Minibinder mutations against a DUF4440 domain-containing protein

A tyrosine stands out from one helix of the target, a DUF4440 domain-containing protein from Bacillales. Beside it lie an acidic patch and strands bearing hydrophobic side chains, and a helical 92-residue minibinder is modelled across all three. Every structure and outcome here is computed, with no affinity measurement behind it.

Target sequence: MVLEAKNAVTEFRALMNEGRVDETNALVTDDFFAVFSLGKPGEFETYDACEYRRGNLQASQYYAGKSPYWAYTDLSWGMRDDTEFIISSKIDFTLNGGLIMKALVTEVYRLEGGQWKLARQYMEKYKPESLNER

Starting binder: MSVEEIVEEIKDIAEEFEKNKDDEKALDKLNAKLFKVMDKAEKMSSAEVREVMRRLKNSDGAPIIRRLKKYFPFLFFLMQLLSSADYSQANQ

This is the structural model for those sequences.
Amino acid sequence: MVLEAKNAVTEFRALMNEGRVDETNALVTDDFFAVFSLGKPGEFETYDACEYRRGNLQASQYYAGKSPYWAYTDLSWGMRDDTEFIISSKIDFTLNGGLIMKALVTEVYRLEGGQWKLARQYMEKYKPESLNER
Amino acid sequence: MSVEEIVEEIKDIAEEFEKNKDDEKALDKLNAKLFKVMDKAEKMSSAEVREVMRRLKNSDGAPIIRRLKKYFPFLFFLMQLLSSADYSQANQ
């Protein structure tokens, strides 16, 4: 069960990084909800399923030819029950190999009709370390 | 481009969206205009982008802007990302 869910997360991320947007959007639940936070009170936006799917299409068009890439380092994961899998990760987002954003993310994937789909996402941006490296 | 110029351009796009929301070809052209605005915003400082966002949320066009977010959500995601001081420092 946990291995099946973890493999499904890996496959979802691969679809996303390959720009297979329609296939990615088919693996988002209809009740999806996301928060993107800058880590400060009042500095966040929310996205429902419709907004998230539209945003993925628009991002794919905007970043075409810029080699966007979301690199994940998984920190902790596990089953909440037989149908929900929770995973927390670090993200590096790059364009043409250049770092654009670092974030922490916690996601819930839900089993629906034999498919693991992204149901919740909390992503919190944090400061790049490039200016603090010595 | 100045903060005022970008705010007015986004407001103009939002008004054009309201006139053309049932015309898919017109909406495709608006998407292209928004991408050009995003290109310009990427060249602004994070403080300037933050001010653009503040003015859009407090403008007399705020209901139209909220509807624009439902149709063009990536604009708002990108603008929020660019409003971070960290990226302007890394790109200097």
């Amino acid at each position: 069960m946990v291995l099946e869910a973890k493999n499904a997360v890996t496959e979802f991320r691969a679809l996303m990084n390959e720009g297979r947007v329609d296939e990615t959007n088919a693996l988002v639940t209809d009740d999806f909800f996301a928060v993107f936070s800058l880590g400060k009170p009042g500095e966040f936006e929310t996205y429902d399923a419709c907004e998230y799917r539209r945003g993925n299409l628009q991002a794919s068009q905007y970043y075409a030819g810029k080699s966007p890439y979301w690199a994940y380092t998984d920190l902790s994961w596990g089953m909440r029950d037989d149908t929900e899998f929770i995973i927390s990760s670090k993200i590096d987002f790059t364009l043409n190999g250049g770092l654009i954003m670092k974030a922490l993310v916690t996601e819930v994937y839900r089993l629906e009709g034999g498919q693991w789909k992204l149901a919740r996402q909390y992503m919190e941006k944090y400061k790049p370390e490039s200016l603090n490296e010595r | 481009m100045s903060v005022e110029e970008i705010v007015e351009e986004i407001k103009d796009i939002a008004e054009e969206f309201e006139k053309n929301k049932d015309d898919e070809k017109a909406l495709d052209k608006l998407n292209a205009k928004l991408f050009k605005v995003m290109d310009k915003a990427e060249k602004m400082s994070s403080a300037e982008v933050r001010e653009v966002m503040r003015r859009l949320k407090n403008s007399d066009g705020a209901p139209i802007i909220r509807r624009l977010k439902k149709y063009f959500p990536f604009l708002f995601f990108l603008m929020q990302l660019l409003s971070s001081a960290d990226y302007s420092q890394a790109n200097q």

Each mutant is made from the working design, meaning the best so far, and is compared with it. Mutations always refer to the binder.

The first mutant combines M38Q, D39W, P73E and Y87F. Binder M38 packs against the tyrosine, target Y62, and D39 hydrogen-bonds to it. P73 rests on target Y47, E51 and R54, while Y87 reaches the target surface around I100 and K125. With these mutations, predicted binding comes out far weaker than for the working design. No reliable pose emerges, so the loss cannot be traced to particular contacts.

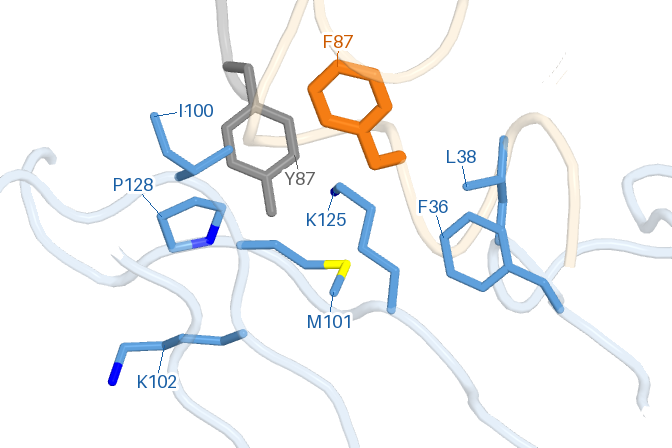
Y87F laid onto the earlier pose near target I100, M101 and K125, with the old side chain gray, the new one orange and target residues blue. Only one of the repeated predictions is pictured each time, with dashes for its possible hydrogen bonds; some don't hold up in repeat predictions, and the text doesn't count them.

F35N, Q80G, Y87N and Q89N come next. Binder F35 lies against target Q58, Q61 and Y62, and Q80 against target F36, L38, F44 and E45. Y87 sits by target I100, and Q89 has no lasting partner. In the calculation, the set appears to compromise binding severely. The binder shifts, N35 and G80 only graze the target, and neither N87 nor N89 holds a contact. Removing so much packing surface probably explains it.

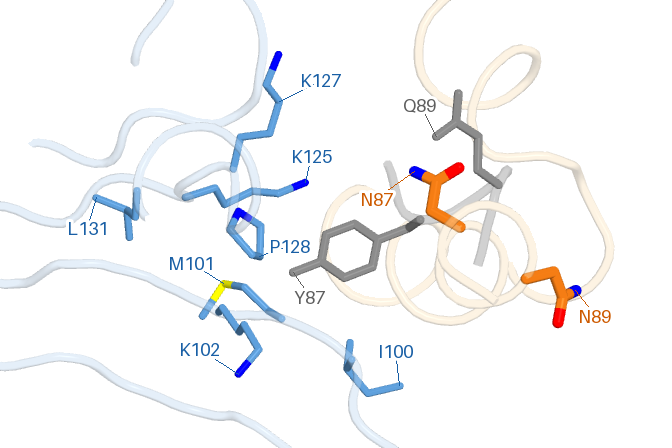
Y87N and Q89N near target I100, M101, K125 and P128.

F74Q changes a ring on binder helix 4 that packs against target Q58, A59, Y62 and Y63. The resulting mutant is predicted to be a much looser binder than the working design. Glutamine keeps the backbone hydrogen bond to target Q58 and adds a hydrogen bond to Y63, but stops packing on Y62 and Y63. A polar amide seems a poor substitute for a ring among these tyrosines.

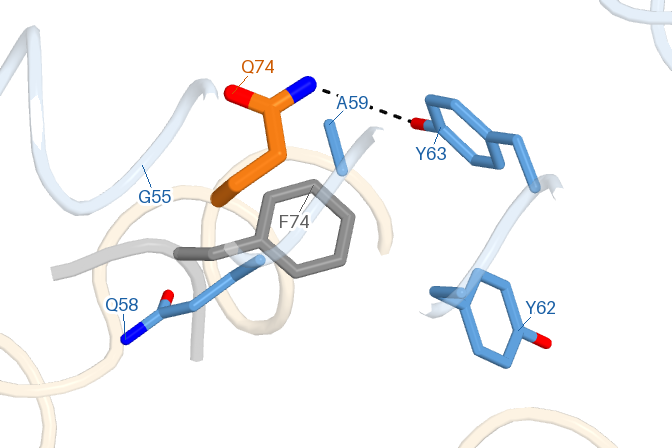
F74Q with target G55, Q58, A59, Y62 and Y63.

K70S replaces a lysine on binder helix 3 that forms salt bridges with target D48 and E51. With serine here, computed binding comes out weaker. The backbone hydrogen bond to target R54 survives, but both bridges go, suggesting that the acidic patch favors a long, positive side chain.

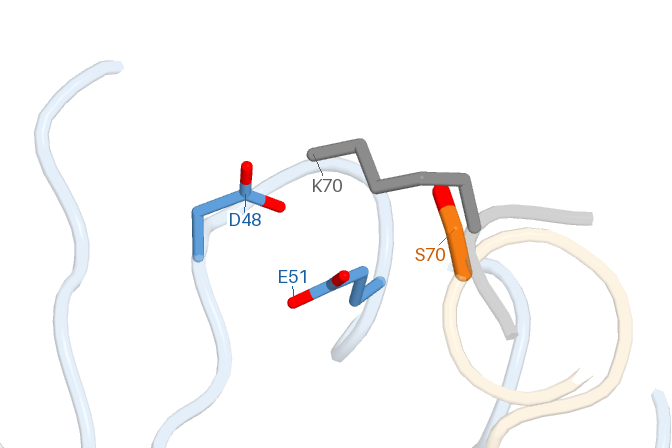
K70S with target D48 and E51.

Another mutant carries K57N, Y71D, P73E and Y87D. Binder K57 pairs with target E45, Y71 packs on target R54, P73 sits against target E51, and Y87 lies over target I100 and M101. In the model, the combination appears to damage binding badly. The pose moves and N57 loses its partner. E73 and D87 form salt bridges with target R54 and K40, respectively, but E73 also crowds target E51. Repulsion at the acidic patch may be part of the cost.

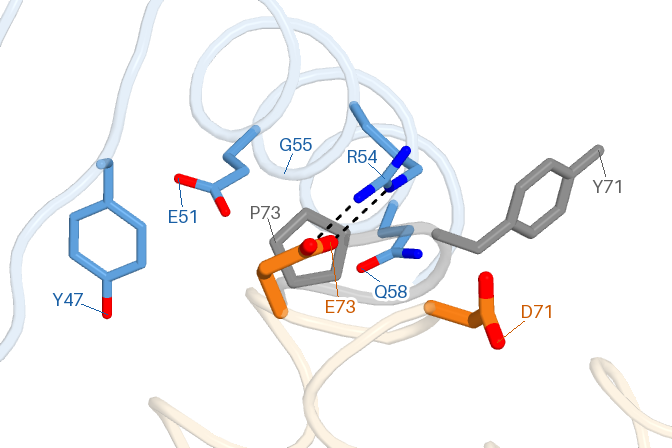
P73E and Y71D with target Y47, E51, R54 and Q58.

F35V alters the ring on binder helix 2 that spans target Q58, Q61 and Y62. This mutant is predicted to bind far more loosely than the working design. Valine reaches only Y62, and binder D39 loses its backbone hydrogen bond to that tyrosine. The broad ring probably helps seat helix 2 along the target helix.

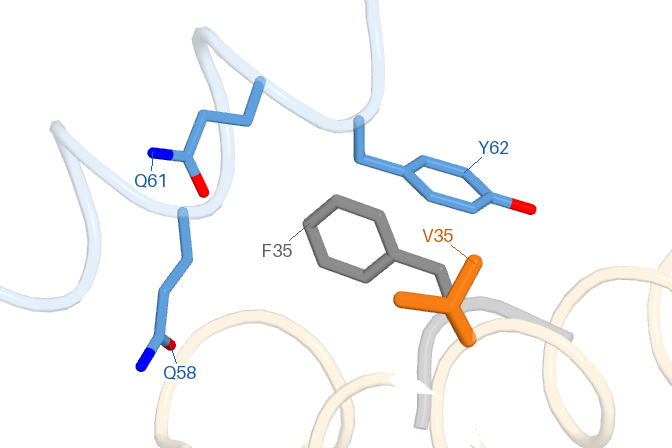
F35V with target Q58, Q61 and Y62.

K69N, Y71F, F72M and Q80R are made together. Binder K69 contacts target E45, T46 and E51, Y71 meets target R54 and Q58, F72 brushes target Q58, and Q80 hydrogen-bonds to the backbone of target F36. With this set, modelled binding comes out far weaker. R80 gains a salt bridge to target E45, but N69, F71 and M72 make only glancing contact, and binder K70 lets go of target D48. A loosened hold on the acidic patch is a plausible cause.

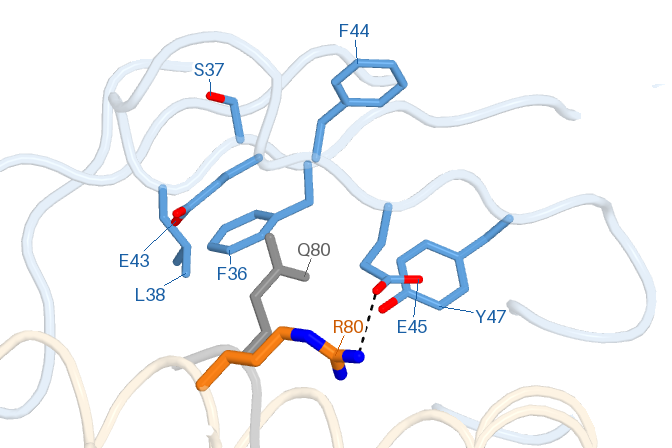
Q80R with target F36, L38, E43 and E45.

Q80K changes only that glutamine on binder helix 4, which lies along target F36, L38, F44 and E45. By prediction, the mutation appears to boost binding. Lysine gives up the hydrogen bond and the F44 contact, but keeps the remaining packing and forms a salt bridge with target E45. Its hydrocarbon stem and charged tip probably suit a spot where hydrophobic and acidic residues meet. Q80K is carried into the working design.

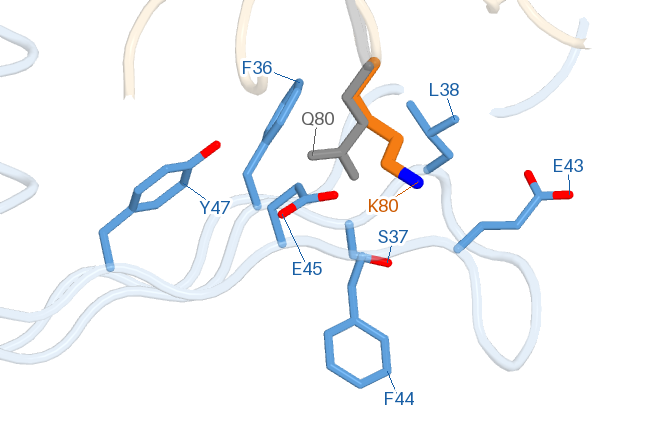
Q80K with target F36, L38, E43 and E45.

The next mutant combines M38L, K70R, Y71Q and S84T. Binder M38 touches target Y62, K70 meets target D48 and E51, Y71 leans on target R54, and S84 hydrogen-bonds to target K125. The result is predicted to be a tighter binder than the working design. Binder L38 still packs on Y62, and Q71 keeps just a backbone hydrogen bond to target Q58. R70 bridges both acids and packs on target C50, despite lying near the like-charged R54. T84 retains its hydrogen bond and adds packing on target L38 and G39.

The broader arginine and the extra methyl of threonine may both help, though neither is tested alone. All four mutations are carried forward. In this new working design, binder K80 pairs with target E43, and Y87 no longer holds a contact.

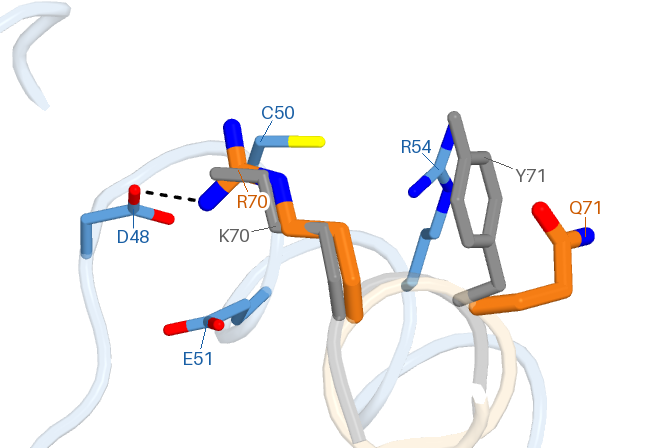
K70R and Y71Q with target D48, C50, E51 and R54.

R70I, P73F, K80Y and Y87W follow. Binder R70 and K80 pair with target acids, P73 fits against target Y47, E51, R54 and G55, and Y87 is unengaged. With these mutations, predicted binding comes out far weaker. The model finds no dependable placement, so lost charge and added bulk are only possible explanations.

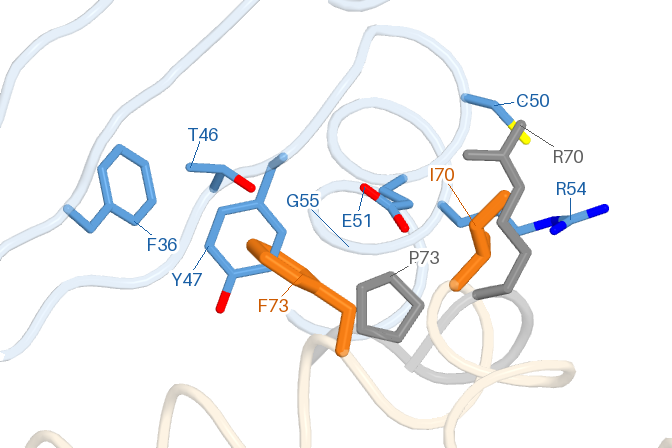
R70I and P73F laid onto the earlier pose near target Y47, C50, E51 and R54.

N31Q lengthens a side chain on binder helix 2 that hydrogen-bonds to target Q61. In the calculation, it appears to be neutral for binding. Glutamine makes the same bond, so either amide seems to serve. The working design keeps N31.

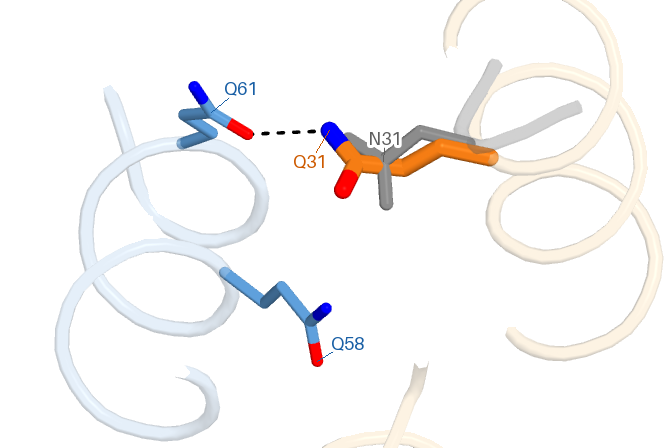
N31Q with target Q58 and Q61.

F77L replaces a ring on binder helix 4 that packs on target F36 and L38. The mutant is predicted to be a looser binder than the working design. Leucine touches target F36 and Y47 but misses L38, and the links from binder K80 to target E43 and from binder T84 to target K125 disappear. The larger ring may hold this stretch in place.

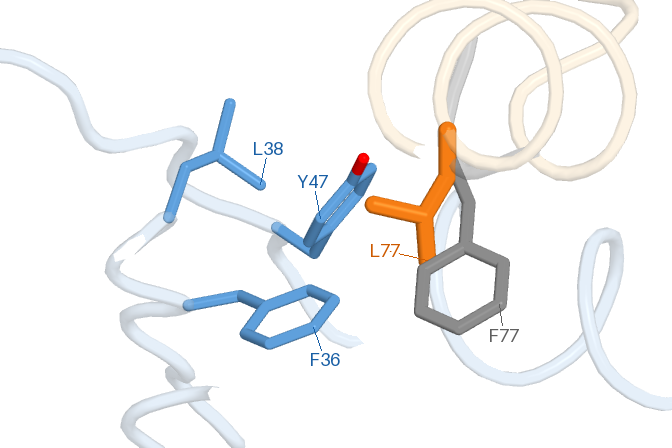
F77L with target F36, L38 and Y47.

N31D, R70E, F74L and F77Y form another mutant. Binder N31 bonds to target Q61, R70 bridges target D48 and E51, F74 meets both target tyrosines Y62 and Y63, and F77 covers target F36 and L38. With this combination, computed binding comes out far weaker. D31 loses the hydrogen bond, E70 the salt bridges, L74 the Y63 contact and Y77 the L38 contact. Reversing the charge beside the acidic patch is a likely contributor.

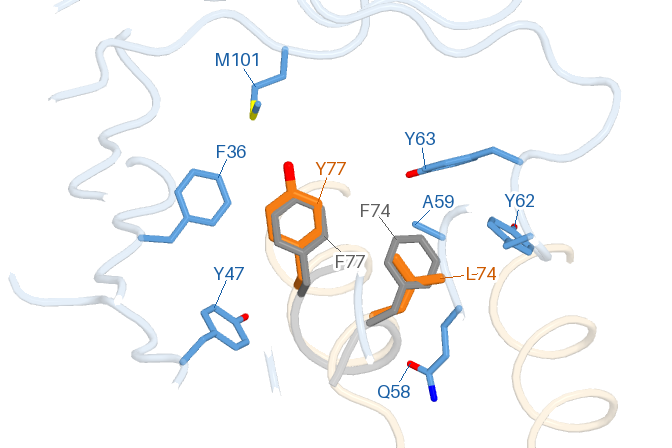
F74L and F77Y with target F36, Y47, Y62 and Y63.

K69M, P73R, F76L and D86N are tried together. Binder K69 holds target T46, Y47 and E51, with P73 nestled beside it. F76 skims target Y47, and D86 has no regular partner. In the model, the set appears to compromise binding heavily. No convincing complex forms, leaving the cause unresolved.

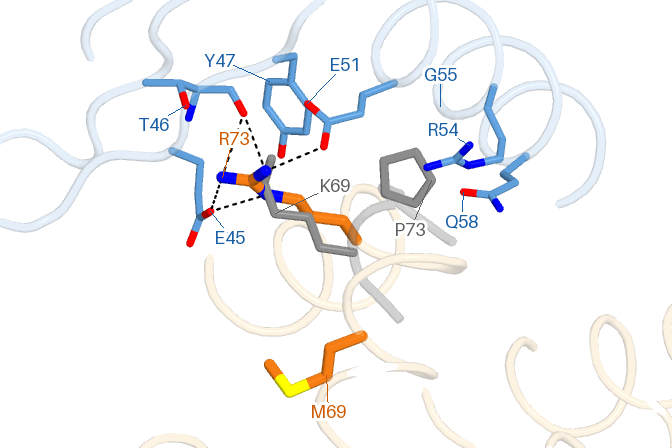
P73R and K69M with target T46, Y47, E51 and R54.

The next set is L38R, F74M, F77G and L78Y. Binder L38, F74 and L78 all pack on target Y62, and F77 on target F36 and L38. This mutant is predicted to be a far looser binder. Its pose is too uncertain to give contacts, although disturbing so much hydrophobic packing could account for the result.

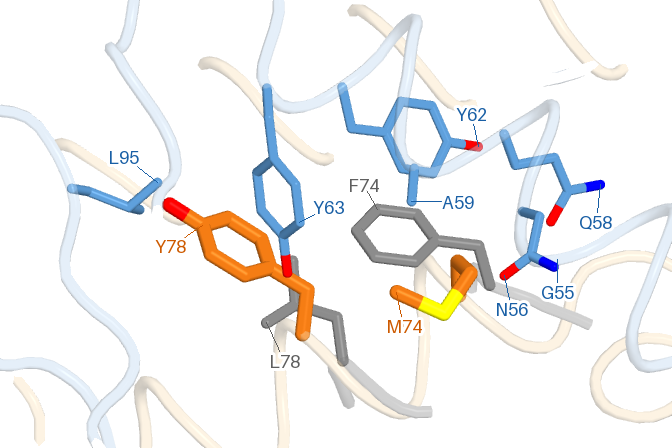
F74M and L78Y with target Q58, A59, Y62 and Y63.

R50E reverses a charge on binder helix 3 that has no persistent target contact. With it, predicted binding comes out about equal to that of the working design. Glutamate forms a salt bridge with target K40, perhaps too exposed to water to add much. The working design keeps R50.

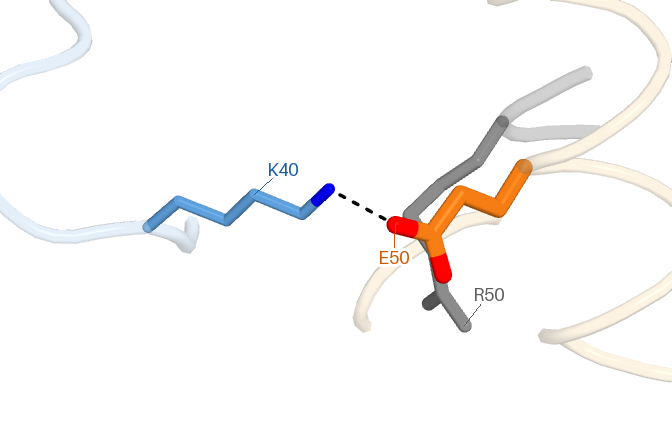
R50E with target K40.

L38A, R50M, Q71Y and L78N make up another mutant. Binder L38 and L78 flank target Y62, R50 is free, and Q71 has a backbone hydrogen bond to target Q58. By prediction, the set appears to weaken binding greatly. The pose shifts, with A38 still touching Y62, Y71 keeping the backbone bond and M50 finding target L38 and K40. N78 loses contact, so thinner hydrophobic cover around Y62 may be to blame.

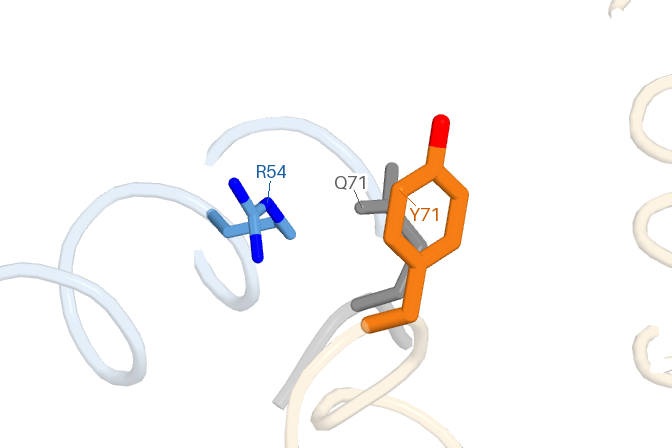
Q71Y with target R54.

N31Q, F35G, D39E and F72Y are combined next. Binder N31 bonds to target Q61, F35 spans target Q58, Q61 and Y62, D39 bonds to target Y62, and F72 grazes target Q58. The mutant is predicted to bind more loosely than the working design. G35 scarcely reaches Y62, and Y72 remains marginal. Losing the ring probably hurts, but less than with F35V earlier, perhaps because Q31 now packs on target Q58 and E39 on target Y62.

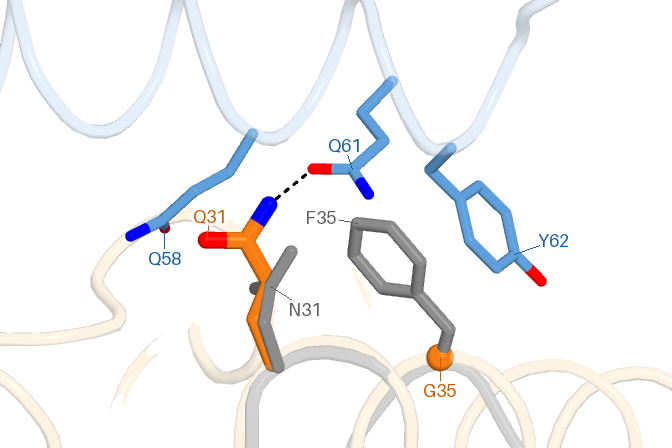
N31Q and F35G with target Q58, Q61 and Y62.

The best design overall carries M38L, K70R, Y71Q, Q80K and S84T. It is predicted to bind more strongly than the starting binder, and its interface is modelled with confidence.

Final binder: MSVEEIVEEIKDIAEEFEKNKDDEKALDKLNAKLFKVLDKAEKMSSAEVREVMRRLKNSDGAPIIRRLKRQFPFLFFLMKLLSTADYSQANQ

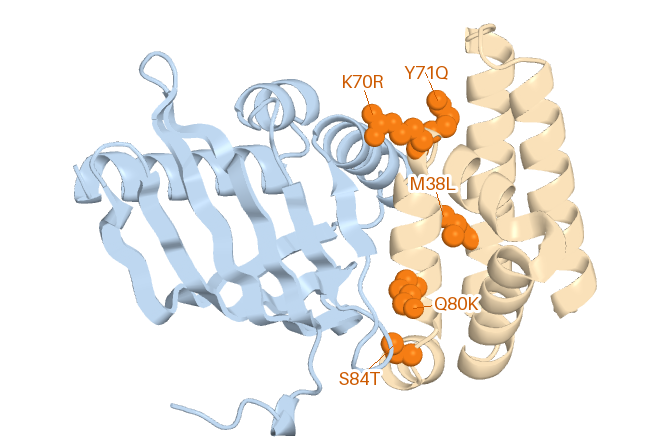
The whole final complex, with the target pale blue, the binder pale orange and side chains that differ from the start as orange spheres.

The predictions favor a binder that surrounds target Y62 and covers the neighbouring strands with hydrophobic side chains. Single mutations support phenylalanine at binder positions 35 and 74 against the tyrosine-bearing helix, and at 77 against target F36 and L38. Binder leucines 38 and 78, with hydrogen bonds from D39 and E42, complete the setting for Y62. Binder L81 and T84 reach target K125, and either amide at binder position 31 suits target Q61.

The target's acids favor long, positive side chains: lysine or arginine at binder position 70 for D48 and E51, and lysine at 80 for E43 or E45. Binder K69 and P73 also look worth keeping, though they are changed only alongside other residues. The predictions argue against shrinking the three phenylalanines, removing positive charge near the acidic patch, or trading close packing for a new polar contact.